# Shaping a minibinder against a bacterial oxidoreductase

An arginine sits directly beside an aspartate on the target's surface, a pair of opposite charges in a site rich in aromatic rings. The target is an oxidoreductase from Pseudomonadota, probably involved in sulfite reduction. Facing it are two helices of a 66-residue minibinder.

Target sequence: MSKLIKDGAIVDDTWTLLAKPEADAISAEVPAGQVIVPLSVWNAQKDSLQARTDIGVWLDSDESAEQIGEDAKRFPVIAVNFPLFMDGRAFSSARLLRERYGFTGELRAIGNFIRDQLCYLRRCGVNAFAFANSETSLEEAVKSLNDFQEYYQASVDQPLPLFRRRA

Starting binder: NEYEFALYIYEDMIDGFQWKIDKYSAMLERGEGDEREVREELSRAKYLKSLSRAQYMLTMYKYENQ

All structures and binding outcomes here are computed predictions, not measurements. Each mutant is compared with the parent sequence, the best design up to that point. Residues numbered 85 and above are the target's, and the lower numbers are the binder's.

## Around the charged pair and its flanks

E40R is predicted to be neutral. The binder's E40, on helix 2, has no stable contact, while arginine approaches the target's R115. Bringing these like charges together carries no evident cost, and the parent sequence stays.

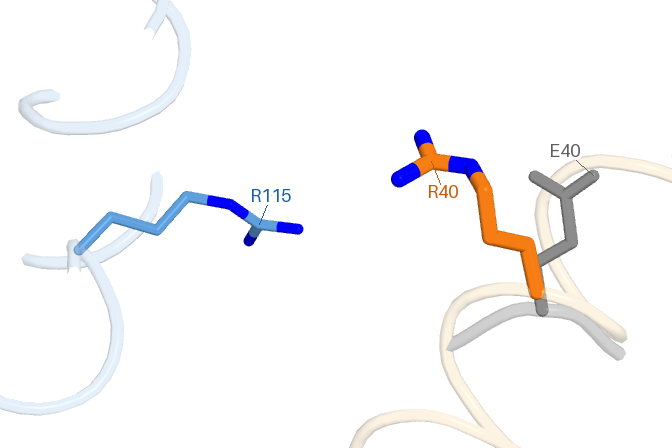
E40R near target R115, with the old side chain in gray, the new one in orange and target residues in blue. Here and below, any dashes link polar atoms that lie close in one sampled model; only those that persist from model to model count as bonds in the text.

F5H/D15I/R44H is predicted to bind worse. On helix 1, histidine loses F5's packing against target F91 and C124, although I15 reaches L162. On helix 2, H44 makes a hydrogen bond to D116 where arginine made a salt bridge. Either loss could be responsible.

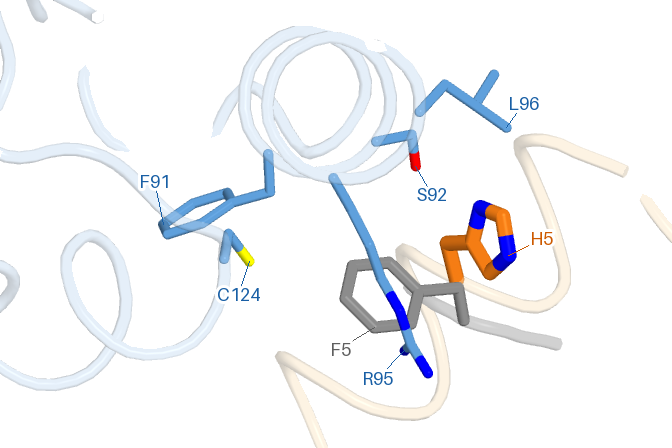
F5H with target F91, S92, R95 and C124.

Y10L/S52A is predicted to be tolerated, but is not kept. Leucine gives up Y10's hydrogen bonds to the target backbone at M86 and G88, while A52 settles against M86. Those bonds may be dispensable, or new contacts may compensate.

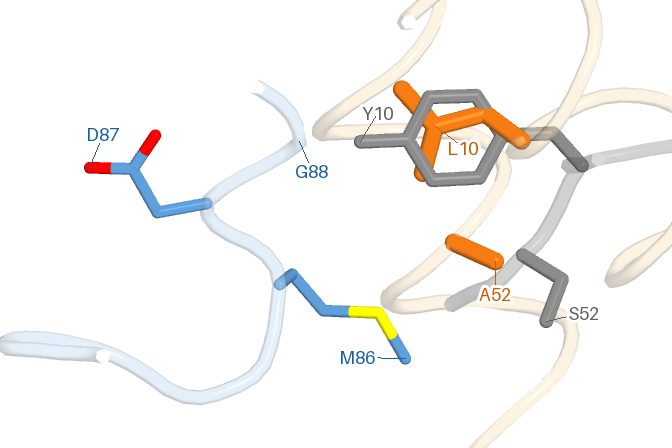
Y10L and S52A beside target M86, D87 and G88.

K20Y/S52K underperforms in silico. Position 20 exchanges its salt bridge to target D116 for ring packing along D147, F148, E150 and Y151, plus a backbone hydrogen bond. K52 now pairs with D116, while I9 loses contact with C124. A longer set of contacts need not mean a better design.

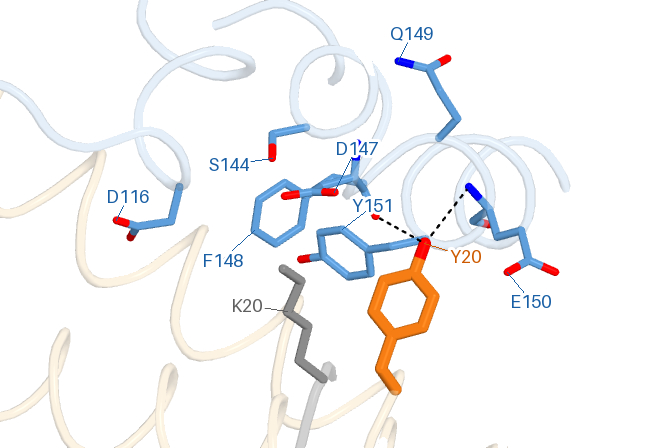
K20Y among target D116, D147, F148, E150 and Y151.

With E41K, predicted affinity rises sharply, and this mutant becomes the parent sequence. E41 on helix 2 forms a salt bridge with target R115, whereas lysine has no lasting partner, so the local contacts do not explain the gain. Farther away, E2 and Y3 now meet target R89, suggesting that the binder may seat differently without that bridge.

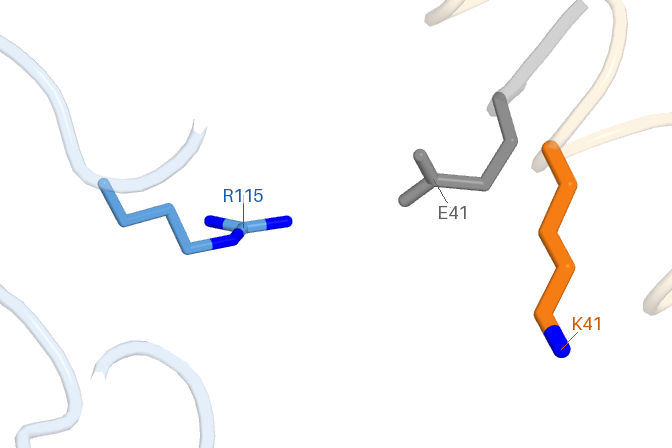
E41K and target R115.

## The target loop and the salt bridges

L58I leaves predicted affinity about the same and is not retained. Leucine, late in helix 2, rests against target loop residues F85 and D87. Isoleucine keeps only D87, so this particular contact with F85 seems expendable.

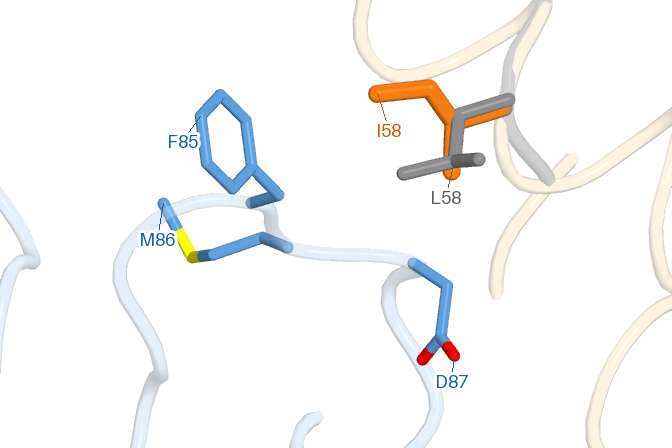
L58I beside target F85, M86 and D87.

D12N/D15N is predicted to be deleterious. In the parent sequence, these helix 1 aspartates form salt bridges with target R123 and R166. N12 still hydrogen-bonds to R123, but N15 disengages. Asparagine is nearly the same shape as aspartate, which points to lost charge as the likely cause.

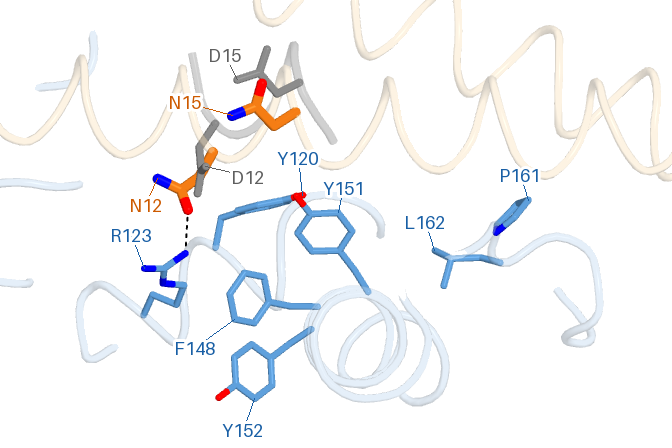
D12N and D15N near target Y120, R123, Y151 and L162.

R44E is predicted to be severely damaging. The binder's arginine pairs with target D116 despite lying close to R115. Glutamate puts a negative charge beside D116 instead, probably turning attraction into repulsion, and gains no bridge to R115 in return.

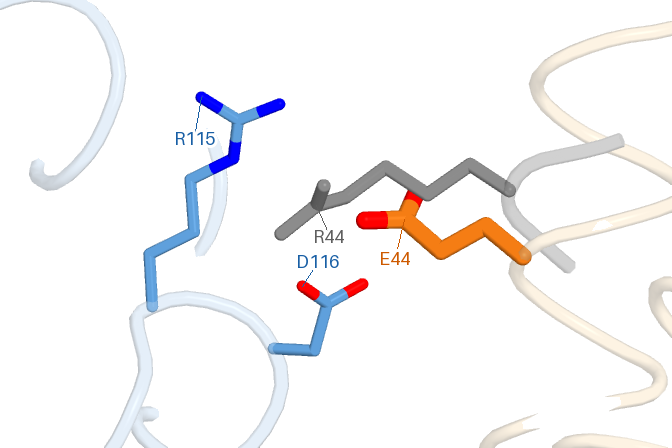
R44E with target R115 and D116.

For D12E/L58Y, predicted affinity rises, and both mutations enter the parent sequence. E12 loses the salt bridge to target R123 and only grazes its neighbors. Y58 lies against M86 rather than F85 and D87, while the binder's L51 and Q55 gain contacts with F85. A better fit along the loop is plausible, though neither mutation is tested alone.

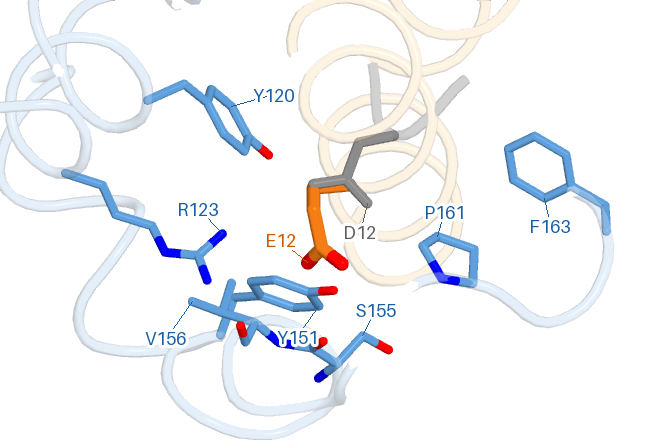
D12E near target Y120, R123 and Y151.

## Along the aromatic surface

I9H is predicted to bind far worse. Histidine still touches target F91 and C124 and even adds a hydrogen bond to R95, but the binder's F5 loses its own packing on F91 and C124. The polar ring may crowd its neighbor out of a patch better suited to hydrocarbon side chains.

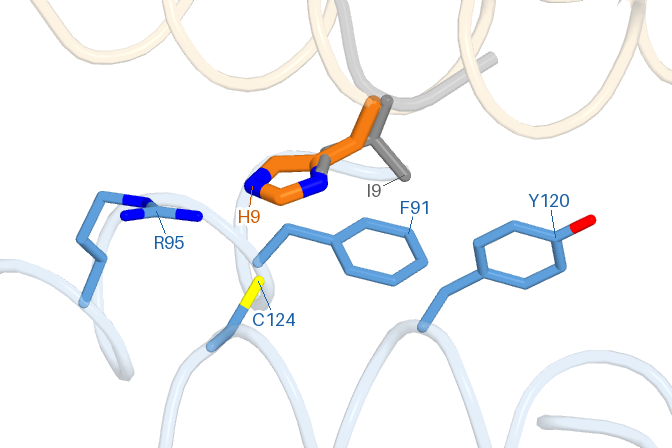
I9H among target F91, R95, Y120 and C124.

W19Y/S52V/Y58L underperforms badly in silico. The smaller ring at 19 keeps target Y151 but loses E150, and V52 merely brushes F85. L58 has no stable contact, and Q55 loses its hydrogen bond to the F85 backbone. Both helices lose contacts, so the blame cannot be assigned to one mutation.

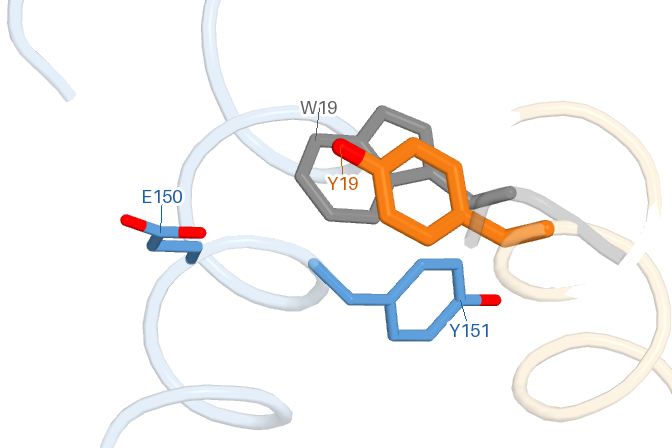
W19Y beside target E150 and Y151.

Y8F/E11S/E12D is predicted to be neutral, leaving the parent sequence unchanged. F8 leans on target F163, where tyrosine only skimmed R123. Position 11 stays out of contact, and D12 rests on Y120. Either acid seems acceptable at 12, a hint that L58Y mattered more in the earlier pair.

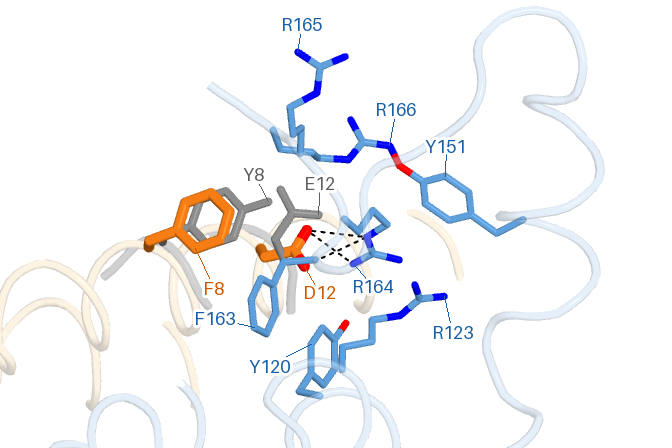
E12D and Y8F with target Y120, R123 and F163.

With Y8S/Q55Y, predicted affinity falls steeply. Serine loses Y8's faint contact with target R123. Y55 still meets F85 but gives up glutamine's backbone hydrogen bond and its M86 packing, and L51 also leaves F85. Disruption at the loop looks likely, although Y8S may contribute.

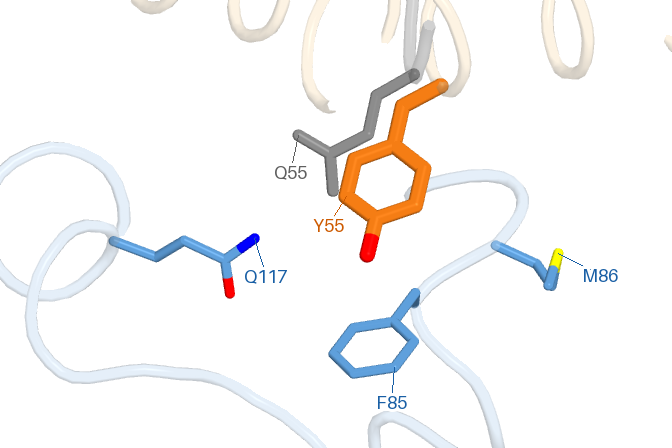
Q55Y near target F85, M86 and Q117.

## The start and middle of helix 1

E2P/A6P/L48V is predicted to be beneficial and becomes the parent sequence. P2 retains the contact with target R89 and adds a backbone hydrogen bond to S92, while P6 sits on G88 as alanine did. On helix 2, V48 reaches I114 as well as D116. Prolines restrict the backbone and may steady the start of helix 1, but valine could also account for the gain.

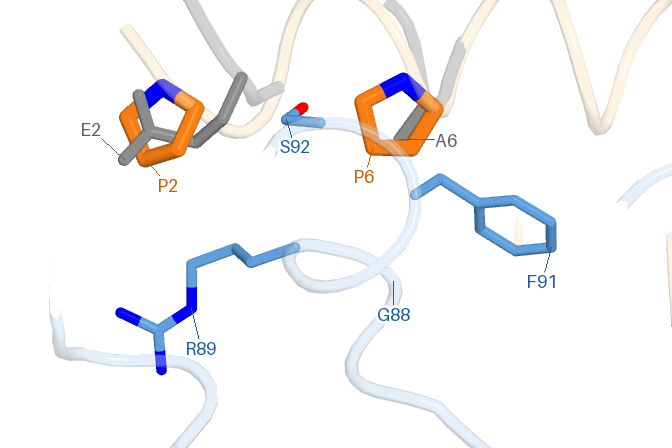
E2P and A6P with target G88, R89, F91 and S92.

D15L/F17M is predicted to be tolerated and is not carried forward. D15 by now only brushes target Y151, and leucine finds no partner. M17 keeps F148 but drops the ring's contacts with D116 and Y120, suggesting that a flexible hydrophobic side chain is enough here.

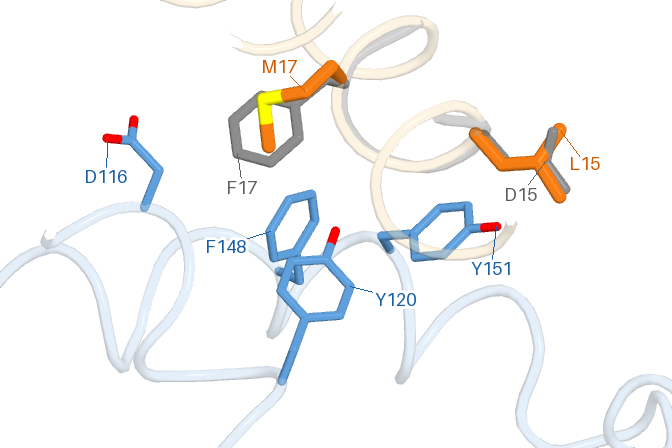
F17M and D15L near target D116, Y120, F148 and Y151.

Y10N is predicted to be strongly deleterious. Tyrosine lies against target F91, whereas asparagine holds no contact. The binder shifts on the target, and P2 and Y3 lose interactions with R89. Since leucine was tolerated alongside S52A in an earlier parent sequence, nonpolar bulk probably matters more here than the hydroxyl.

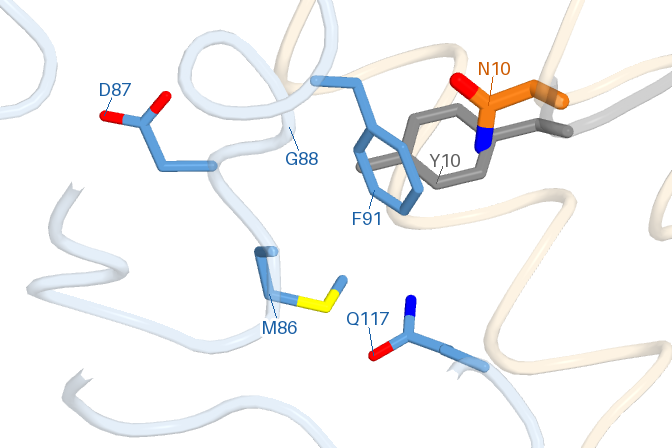
Y10N with target M86, G88, F91 and Q117.

## The interface as a whole

The best design carries E2P/A6P/D12E/E41K/L48V/L58Y. It is predicted to bind far better than the start, with a confidently modelled interface.

Final binder: NPYEFPLYIYEEMIDGFQWKIDKYSAMLERGEGDEREVREKLSRAKYVKSLSRAQYMYTMYKYENQ

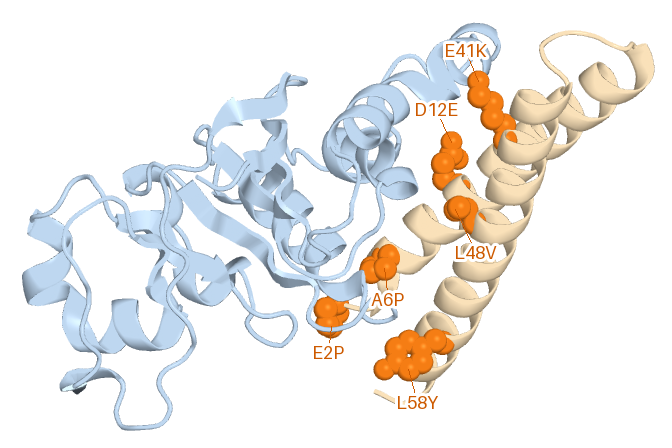
The final complex, with the target in pale blue, the binder in pale orange and side chains that differ from the start as orange spheres.

On helix 1, the predictions favor hydrophobic side chains at binder positions 5, 9 and 10, gathered around target F91, with F5 and I9 also reaching C124. M13 and F17 cover Y120, W19 lies on F148, E150 and Y151, and K20 and K23 pair with D147 and E150. They favor an acid at 12, accept methionine at 17, and prefer P2, P6 and V48 as a set.

On helix 2, they favor arginine at 44 facing target D116, lysine over glutamate at 41, and L51, Q55 and Y58 along the target's F85 and M86, with glutamine bonding to the backbone. The clearest things to avoid are an acid at 44 and polar replacements at 9 or 10, even when one offers a new hydrogen bond.